# Mutations in a minibinder against multiple epidermal growth factor-like domains protein 8

The target is multiple epidermal growth factor-like domains protein 8 from Mortierellaceae, or possibly one domain of it.

Target sequence: MTTLTFRRITTQDPATRPRPRQGHASVFHKGCLYVFGGRVQGSGRIYVNDLWKYDPDKNTWEEILAVNPSQVPCKRHNHTCVMGMDDAIYVFGGQTVSNKYLGDLWRFDLGTQQWSELTQSQPRHSHGAWKHGNTMLVFGGRTGLKPAVYSNEVLAYDFESNKWSTPYSGDDQGRAAAAAGAPHPRSYTSIVKCDEYLVVFGGYWWDGKEHYFDDTFGFSLTSHKWIKLSPLGNERVPHCRNRHGLLPLPSVADGGFMSGMVIFGGNFYANDRGSDKFFGDAWMFGTFVEEPLTSGKWNKVTLLGDIPCPRGHVAWVEDDQVPGRSWMFGGEAKRERFNDLYEVRVEVSAT

Starting binder sequence: MDYEKIMDLLIEVSSGSTPEEGVSPETLKKAEKVLKENGVTDPKELLEEYHNVREDGDLSDRLPDEQIKVLEQLIMKIVEKMEEEEKKK

The predicted pose of the binder on its target:
């Protein structure tokens, strides 16, 4: 049985906090949560490039100001962030308010508080990212505006060499994906590491009609091949969705947990209603750490405590100091963006 | 081409309708006039712009669900008609 226990954080000074937002990206590093950019609540489209730090020990938010404000990432949302090897936040891609897709890579040094631009790659937004060893791995996203073009590429940025590579080069809008066991090109989903695999669930693709996915895939970090992860039997899976939060399952010293991920929320557009439907449920996908990996199981997660209202586009990151603790910030629902913060405890039973 | 302006005008044209009533011939005629006056000739481009505005959440921020549904009905009718006319050329 998997449970999520939420505790809503009430900070000491409510006037000092990030504006309500979606499409921001977050990392957790040395006991603190960092939030960069996003689309904020307001009249019309308002994107930001601010950087905020939450310190759980002080229970305070602080805006981190760059010492070189003339050389910073432009305002954006639907970018991704990872921590590098070097006490620095790396920001890749996203889009501007004028729908320019970005392929720049920026490094923020937490010690010097300076941004520097690094080697760029192909522009995209609403891709997923995961730090693995000395690389930033990037999956999918939308790469073209008119016409709409989506990716199922896996890109890799090497922190040491400052060079990009392409562990999986993708295909022409999904024509070869099924034969290769790969996900169809998609956006608005992320990747999380489960043992030697990056795992993907759901997402969104548009070719004149909306396509929301409910499939699950694993990408081998050693062979660079995809495998479709079929649920066992006729068991229920989460409703198709995008913009759900993803978190890897916590590890324990004795290895009593299944490898996998947990998802929360997300949405899909209900064409017959003309509106988005936002989810407030959570699901755990568990795999066994066995060779070869071929399947997994979805289980609905029990939500406890200060449960967030249905939403998508949250940032959800593991705490790097406290096993089983994670932090969920912001997101969107119909006509609303949030700036609430939750401490989240993930507990997994071996049964 | 200013698709933000065009979308605002189409929202206005559809604002008096309901999803149950659908898009009347009068409403469609007003919408076609908006498109002609603004030089819109490509049905795929119109559909893509509608999709981009909806994907960004702008419509949900501005309109009740039923108005979004009527706007979508209008856009789909326009695209169908423009594609039919394009094929006849």
């Amino acid at each position: 049985m998997t449970t999520l226990t939420f505790r809503r954080i009430t900070t000491q000074d409510p006037a000092t906090r990030p504006r309500p937002r979606q499409g921001h990206a977050s990392v957790f590093h040395k006991g603190c949560l960092y939030v960069f950019g996003g689309r904020v609540q307001g009249s019309g489209r308002i994107y930001v490039n601010d950087l905020w730090k939450y310190d759980p020990d002080k229970n305070t938010w602080e805006e981190i100001l760059a010492v070189n404000p003339s050389q910073v990432p432009c305002k954006r949302h639907n970018h991704t962030c990872v921590m590098g090897m070097d006490d620095a936040i790396y920001v890749f891609g996203g889009q501007t308010v004028s729908n320019k897709y970005l392929g720049d890579l920026w490094r923020f040094d937490l010690g010097t508080q300076q941004w520097s631009e690094l080697t760029q790659s192909q522009p995209r937004h609403s891709h997923g990212a995961w730090k693995h060893g000395n690389t930033m791995l990037v999956f999918g996203g939308r790469t073209g505006l008119k016409p709409a073009v989506y990716s199922n590429e896996v890109l890799a940025y090497d922190f040491e060499s400052n060079k990009w590579s392409t562990p999986y080069s993708g295909d022409d809008q999904g024509r070869a994906a099924a034969a290769a066991g790969a996900p169809h090109p998609r956006s608005y989903t992320s990747i999380v590491k489960c043992d030697e695999y990056l795992v993907v669930f759901g997402g969104y693709w548009w070719d004149g009609k909306e396509h929301y996915f409910d499939d699950t895939f694993g990408f081998s970090l050693t062979s660079h091949k995809w495998i479709k992860l079929s649920p066992l039997g006729n068991e229920r899976v989460p409703h198709c969705r995008n913009r759900h939060g993803l978190l890897p399952l916590p590890s324990v010293a004795d290895g009593g947990f299944m490898s996998g991920m947990v998802i929360f929320g997300g949405n899909f557009y209900a064409n017959d209603r003309g509106s988005d439907k936002f989810f407030g449920d959570a699901w755990m996908f568990g795999t066994f750490v066995e060779e070869p990996l071929t399947s997994g199981k979805w289980n609905k997660v029990t939500l406890l405590g200060d449960i967030p209202c249905p939403r998508g586009h949250v940032a959800w990151v593991e705490d790097d100091q406290v096993p089983g603790r994670s932090w969920m910030f912001g997101g969107e629902a119909k006509r609303e963006r949030f700036n609430d913060l939750y401490e989240v405890r993930v507990e997994v039973s071996a049964t | 081409m200013d698709y933000e302006k065009i979308m605002d005008l189409l929202i206005e044209v559809s604002s008096g309708s309901t999803p149950e009533e659908g898009v009347s011939p009068e409403t469609l005629k007003k919408a076609e006039k908006v498109l002609k006056e603004n030089g819109v000739t490509d049905p795929k481009e119109l559909l893509e712009e509608y999709h981009n505005v909806r994907e960004d959440g702008d419509l949900s921020d501005r309109l009740p669900d039923e108005q979004i549904k009527v706007l979508e009905q209008l856009i789909m009718k326009i695209v169908e008609k423009m594609e039919e006319e394009e094929k006849k050329k």

All structures and binding changes described here are computational predictions, not measurements.

## Gly57→Gln and Pro64→Tyr

Both mutations fall in binder loops, where Gly57 grazes the target's Arg39 and Pro64 its Arg335. The candidate is predicted to impair binding, so the starting design remains the parent.

Gln57 rests against target Arg243 and hydrogen-bonds to Glu332, Tyr64 lies against Arg335, and binder Asp56 gains a hydrogen bond to target Tyr47. These added contacts do not explain the result. The loops may depend on the distinctive backbone shapes of glycine or proline.

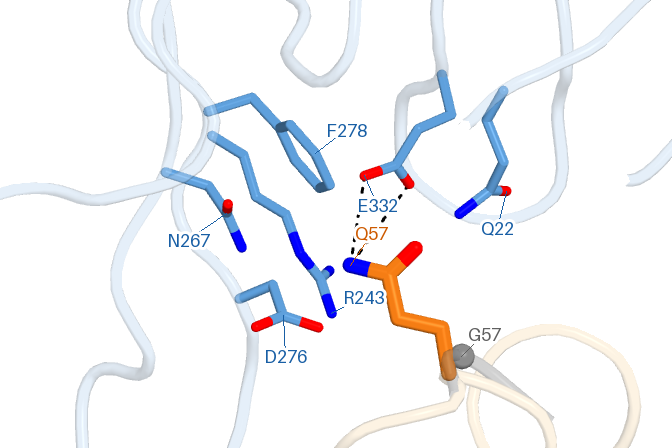
Gly57→Gln, with the old residue in gray, the new one in orange, and target residues including Arg243 and Glu332 in blue. Dashes in these pictures mark polar contacts in a single prediction; some don't hold up in repeat predictions, and the text doesn't count them.

## Glu45→Ala and Glu49→Arg

These glutamates in the binder's third helix each form a salt bridge with target Lys146. Replacing them is predicted to diminish binding sharply, and the parent stays.

The candidate cannot be placed reliably on the target, so its contacts are unknown. A likely cause is that Lys146 loses its acidic partners and faces a positive charge instead.

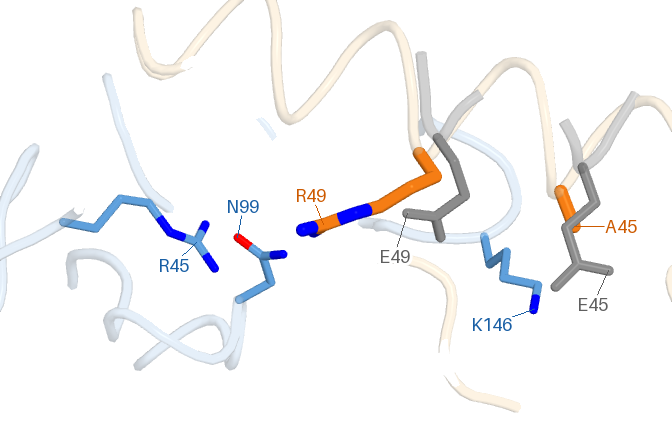
Glu45→Ala and Glu49→Arg, with target Arg45, Asn99 and Lys146.

## Asp61→Ser and Glu72→Leu

Binder Asp61, in the fourth helix, pairs with the target's Arg39 and Arg337, while Glu72, in the fifth, sits near the like charge of target Glu210. Together the mutations are predicted to impair binding and are dropped.

No dependable bound structure emerges. Leucine should relieve the repulsion at position 72, but losing the Asp61 salt bridges plausibly costs more.

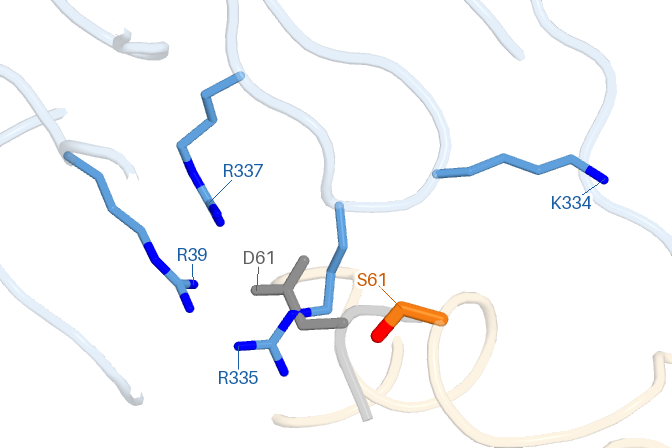
Asp61→Ser, with target Arg39, Lys334, Arg335 and Arg337.

## His51→Asp and Ser60→Tyr

In the third helix, His51 nestles against target Tyr204 and Trp206 and hydrogen-bonds to the tyrosine. Ser60, in the fourth, has a backbone hydrogen bond with target Arg335. Predicted binding is greatly diminished, and neither mutation is kept.

The binding arrangement is uncertain. A small, charged aspartate is probably a poor substitute for a ring beside aromatic residues, though the bulk of Tyr60 could also contribute.

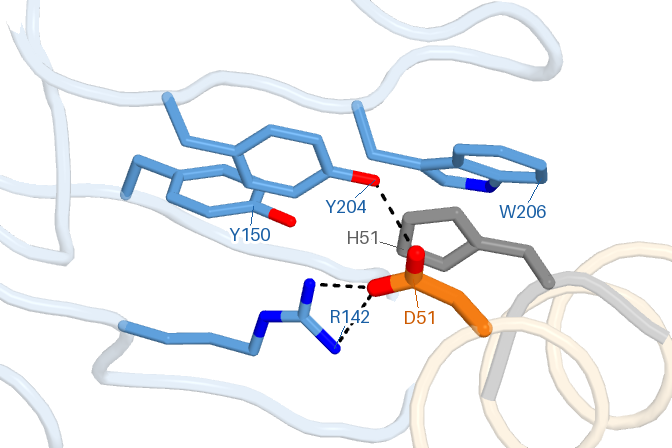
His51→Asp, with target Arg142, Tyr150, Tyr204 and Trp206.

## Ser60→Val and Glu72→Asp

This candidate alters binder Ser60, with its backbone bond to target Arg335, and shortens the acid facing target Glu210. It is predicted to impair binding, leaving the parent unchanged.

Without a trustworthy complex, the reasons are tentative. Aspartate retains the negative charge near Glu210, while valine has no hydroxyl and branches close to the backbone, which may fit this helix poorly.

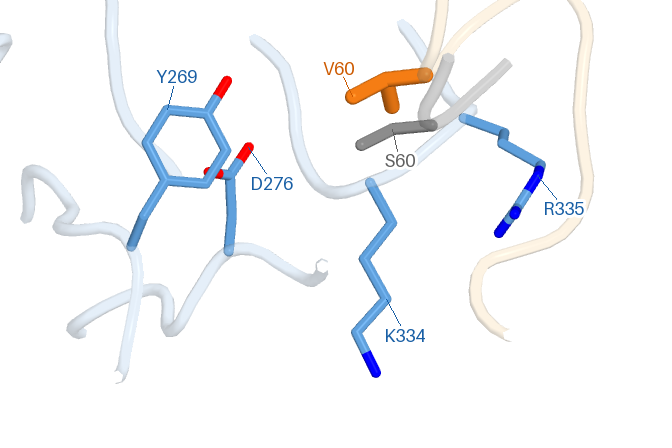
Ser60→Val, with target Tyr269, Asp276, Lys334 and Arg335.

## Glu55→Ser and Asp58→Arg

Glu55, in the third helix, forms a salt bridge with target Arg142, leans on Tyr188 and has a backbone hydrogen bond with Arg243. Binder Asp58, in the fourth, pairs with target Arg39 and Arg45. The prediction is severely impaired binding, and the candidate is set aside.

Its position on the target is unresolved. Removing acids from an arginine-rich surface and adding another arginine probably turns attraction into repulsion.

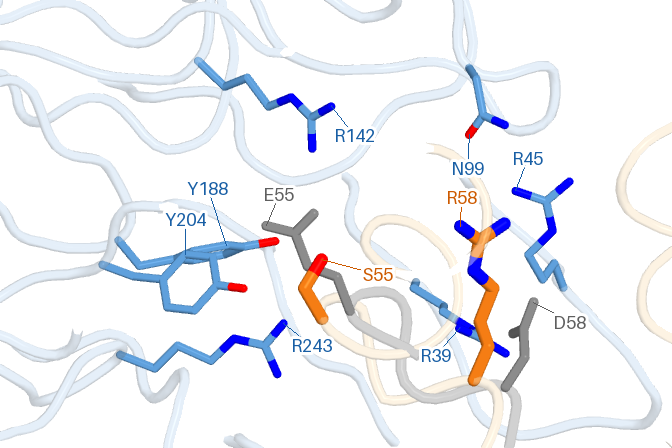
Glu55→Ser and Asp58→Arg, with target residues including Arg39, Arg45, Arg142 and Tyr188.

## Glu49→Phe and Asp58→Ser

Here uncharged residues replace Glu49, a partner of target Lys146, and Asp58, a partner of target Arg39 and Arg45. The pair is predicted to diminish binding and is not carried forward.

No contacts can be assigned with confidence. The setback is smaller than in the candidates with arginine at either position, consistent with charge removal costing less than reversal, although the accompanying mutations differ.

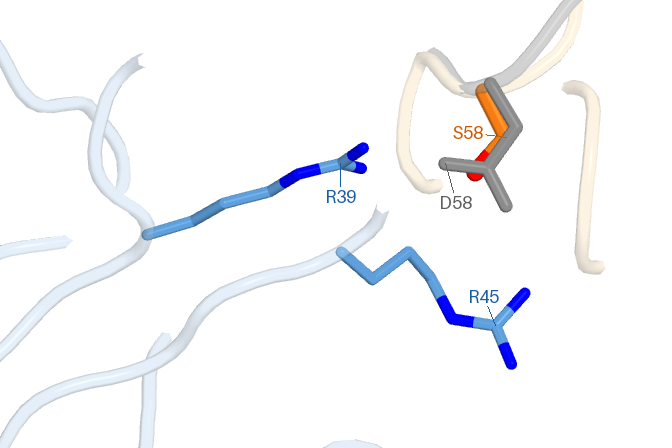
Asp58→Ser, with target Arg39 and Arg45.

## Leu63→Ile and Pro64→Leu

In the loop before the binder's fifth helix, Leu63 makes a backbone hydrogen bond with target Arg335, which Pro64 only brushes. Binding is predicted to be impaired, so the parent stands.

The modelled complex is too uncertain to show why. Moving a side-chain branch and removing proline together may shift the backbone that meets Arg335.

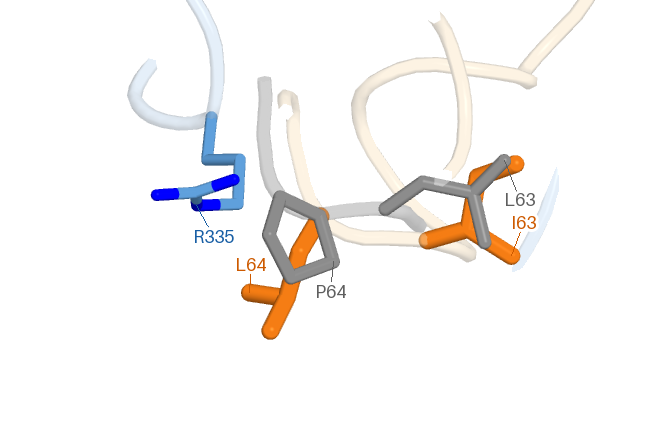
Leu63→Ile and Pro64→Leu, with target Arg335.

## Asp56→Asn and Glu72→Lys

Asp56, at the end of the third helix, has a salt bridge with target Arg45 and a backbone hydrogen bond with Arg39. Binder Glu72 still faces target Glu210. These mutations are predicted to improve binding, and the candidate becomes the parent.

Lys72 forms a salt bridge with Glu210 and a hydrogen bond with target Asn271. Asn56 keeps the backbone bond but gives up its salt bridge. Elsewhere, binder Arg54 settles against Glu210, and binder Glu48 leaves target Trp206. Turning repulsion into attraction at position 72 is the likeliest benefit, though neither mutation is tested alone.

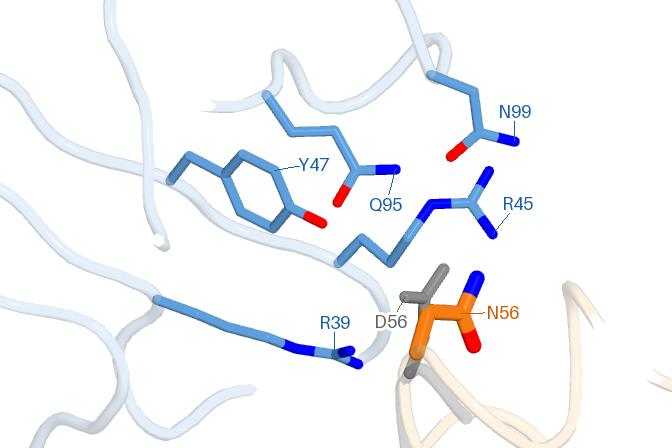
Asp56→Asn, with target residues including Arg39, Arg45 and Tyr47.

## Glu4→Arg, Pro64→Tyr and Lys72→Phe

In this parent, Glu4 of the first helix pairs with target Arg45, Pro64 skims target Arg335, and Lys72 engages target Glu210 and Asn271. The combination is predicted to diminish binding and is discarded.

Arg4 now sits near the positive Arg45. Tyr64 lies against Arg335, and Phe72 touches Asn271 without lysine's polar bonds. Binder Tyr50 and Glu55 gain contacts, but Arg54 loses its hold on target Glu210 and Ser60 its bond to Arg335. The added packing apparently cannot offset the poorer charge matching.

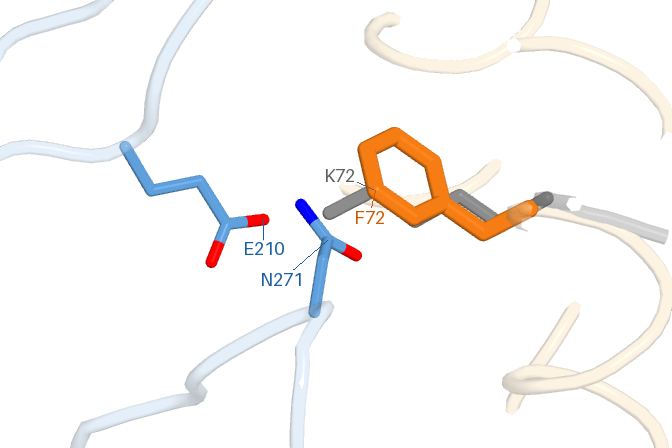
Lys72→Phe, with target Glu210 and Asn271.

## Ser60→Arg and Pro64→Thr

The parent's Ser60 hydrogen-bonds to target Asp276 in addition to its backbone bond with Arg335, while Pro64 remains at the fringe of that arginine. Predicted binding gets a boost, and both mutations enter the new parent.

Arg60 forms salt bridges with target Asp276 and Glu332 and lies along Asp276 and Phe278. Thr64 makes only glancing contact, and binder Arg62 gains a backbone hydrogen bond to Arg335. Reaching these acids probably outweighs the nearby positive charge of target Arg243, though Thr64 may also help by adjusting the loop.

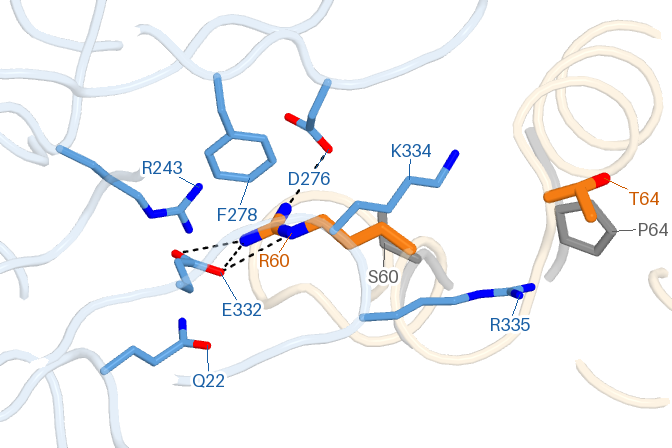
Ser60→Arg and Pro64→Thr, with target residues including Asp276, Phe278, Glu332 and Arg335.

## Glu4→Gln, Glu48→Asp and Glu55→Arg

Binder Glu4 pairs with target Arg45. Glu48, in the third helix, touches target Pro147 and hydrogen-bonds to the Ala148 backbone. Glu55 pairs with target Arg142, bonds to Tyr150 and Arg243, and rests on Tyr188 and Tyr204. Changing all three is predicted to impair binding, so the parent is retained.

Gln4 has no lasting contact, and Asp48 shifts to target Lys146. Arg55 finds hydrogen bonds to target Tyr212 and Asn242, but loses the Arg142 salt bridge and brings positive charge near Arg243. Binder Arg54 gains a salt bridge with target Asp276, while Lys72 loses its own with Glu210. The new bonds seem not to repay the lost charge pairs.

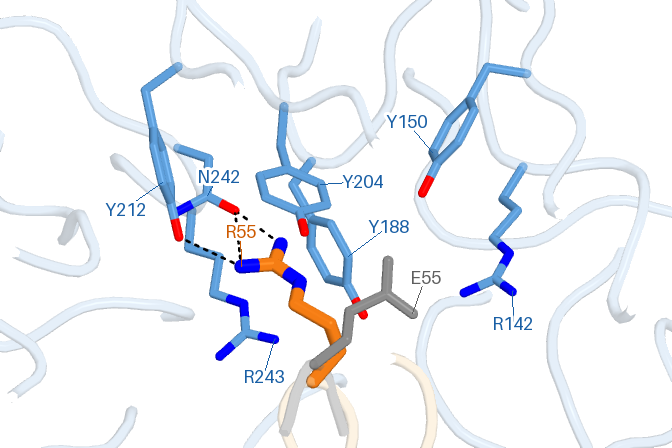
Glu55→Arg, with target residues including Arg142, Tyr212, Asn242 and Arg243.

## Glu48→Leu, Ile68→Ser and Lys69→Phe

Binder Glu48 meets the target loop at Pro147 and Ala148. In the fifth helix, Ile68 scarcely reaches target Tyr269 and Gly274, and Lys69 hydrogen-bonds to the backbone of target Asp272. This candidate is predicted to boost binding and takes over as the parent.

Leu48 fits against target Lys146 and Trp206, and Phe69 covers the target loop from Asp272 to Gly274. Ser68 stays marginal, while binder Lys72 gains contact with Tyr269. Added nonpolar packing by Leu48 and Phe69 is a plausible explanation, but the individual contributions cannot be separated.

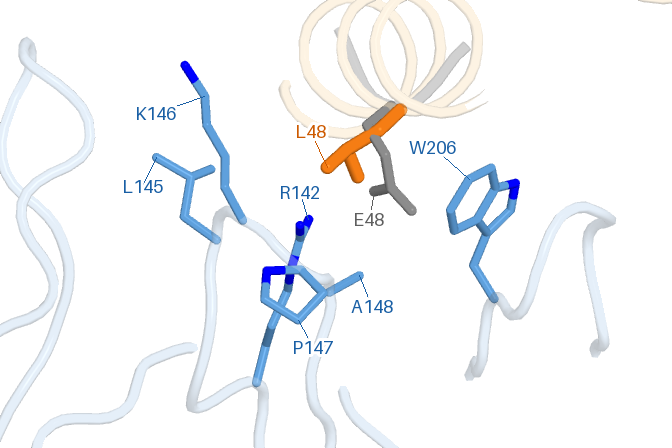
Glu48→Leu, with target residues including Lys146, Pro147, Ala148 and Trp206.

## Leu47→Ile and Arg60→His

Leu47, in the third helix, rests on target Trp206, and Arg60 engages target Asp276, Phe278 and Glu332. Diminished binding is predicted, and the parent keeps both residues.

Ile47 still touches Trp206. His60 hydrogen-bonds to Asp276 but lacks the salt bridges and the Phe278 contact. Binder Asn52 gains contact with target Leu145, while Arg54 loses a hydrogen bond to target Tyr204. Histidine, shorter and mostly neutral, probably cannot span the acidic patch as arginine does.

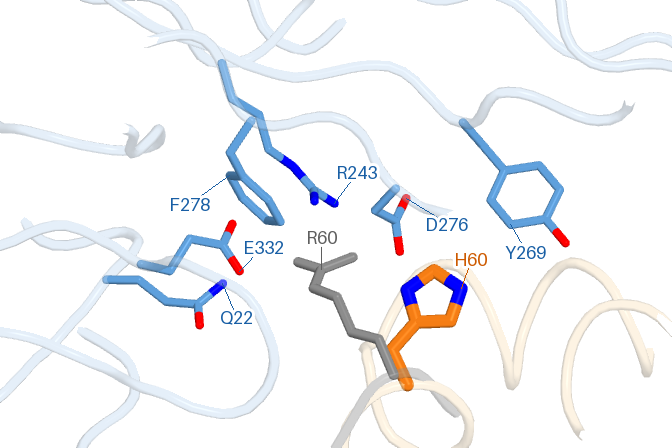
Arg60→His, with target residues including Asp276, Phe278 and Glu332.

## Tyr3→Trp and Arg62→Lys

Tyr3, in the first helix, has no persistent contact with the target, and Arg62, in the fourth, only grazes target Arg335. Predicted binding is essentially unchanged, so the parent stays.

Trp3 and Lys62 are just as peripheral, which probably explains why these conservative mutations matter so little.

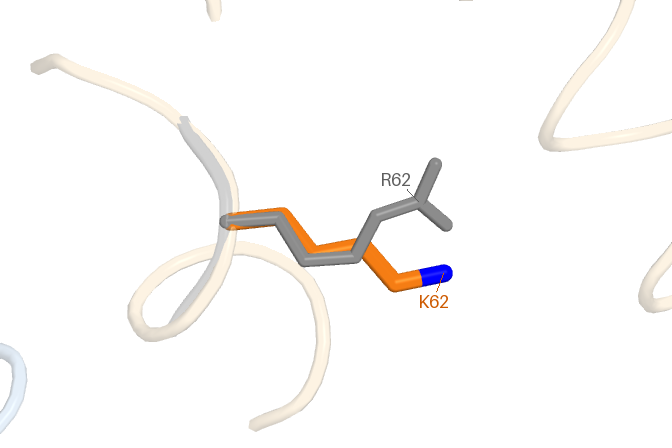
Arg62→Lys, with no target residue near enough to be drawn.

## The resulting design

The best design carries Glu48→Leu, Asp56→Asn, Ser60→Arg, Pro64→Thr, Ile68→Ser, Lys69→Phe and Glu72→Lys. Together they are predicted to improve binding greatly over the start, and the interface is modelled with confidence.

Final binder sequence: MDYEKIMDLLIEVSSGSTPEEGVSPETLKKAEKVLKENGVTDPKELLLEYHNVRENGDLRDRLTDEQSFVLKQLIMKIVEKMEEEEKKK

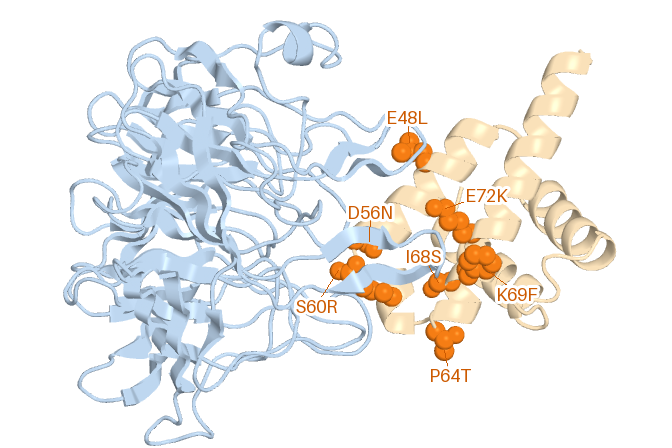
The final complex, with the target in pale blue, the binder in pale orange and side chains that differ from the start as orange spheres.

## What this target wants from a binder

The predictions favor matching charge patch by patch, although every preference is inferred from mutations made in groups. Acids suit the target's basic loops: binder Glu4, Asp58 and Asp61 serve the cluster of Arg39, Arg45 and Arg337, while Glu49, Glu55 and Asp65 pair with target Lys146, Arg142 and Lys334, respectively. Asp56 appears dispensable, at least alongside Lys72. The target's acidic patches favor long, positive side chains, with binder Arg54 and Lys72 at Glu210, and Arg60 between Asp276 and Glu332.

Nonpolar and ring side chains are favored where binder Leu47, Leu48 and His51 surround target Trp206, and where Phe69 covers the target loop around Arg273.

The predictions argue against stripping or reversing the acids that face the basic loops, placing an acid at binder position 51 or 72, or shortening Arg60. Tyrosine and leucine at position 64 appear only in candidates with weaker predicted binding, whereas threonine is compatible with a gain. Extra contacts alone are a poor guide, especially when they come at the expense of a salt bridge.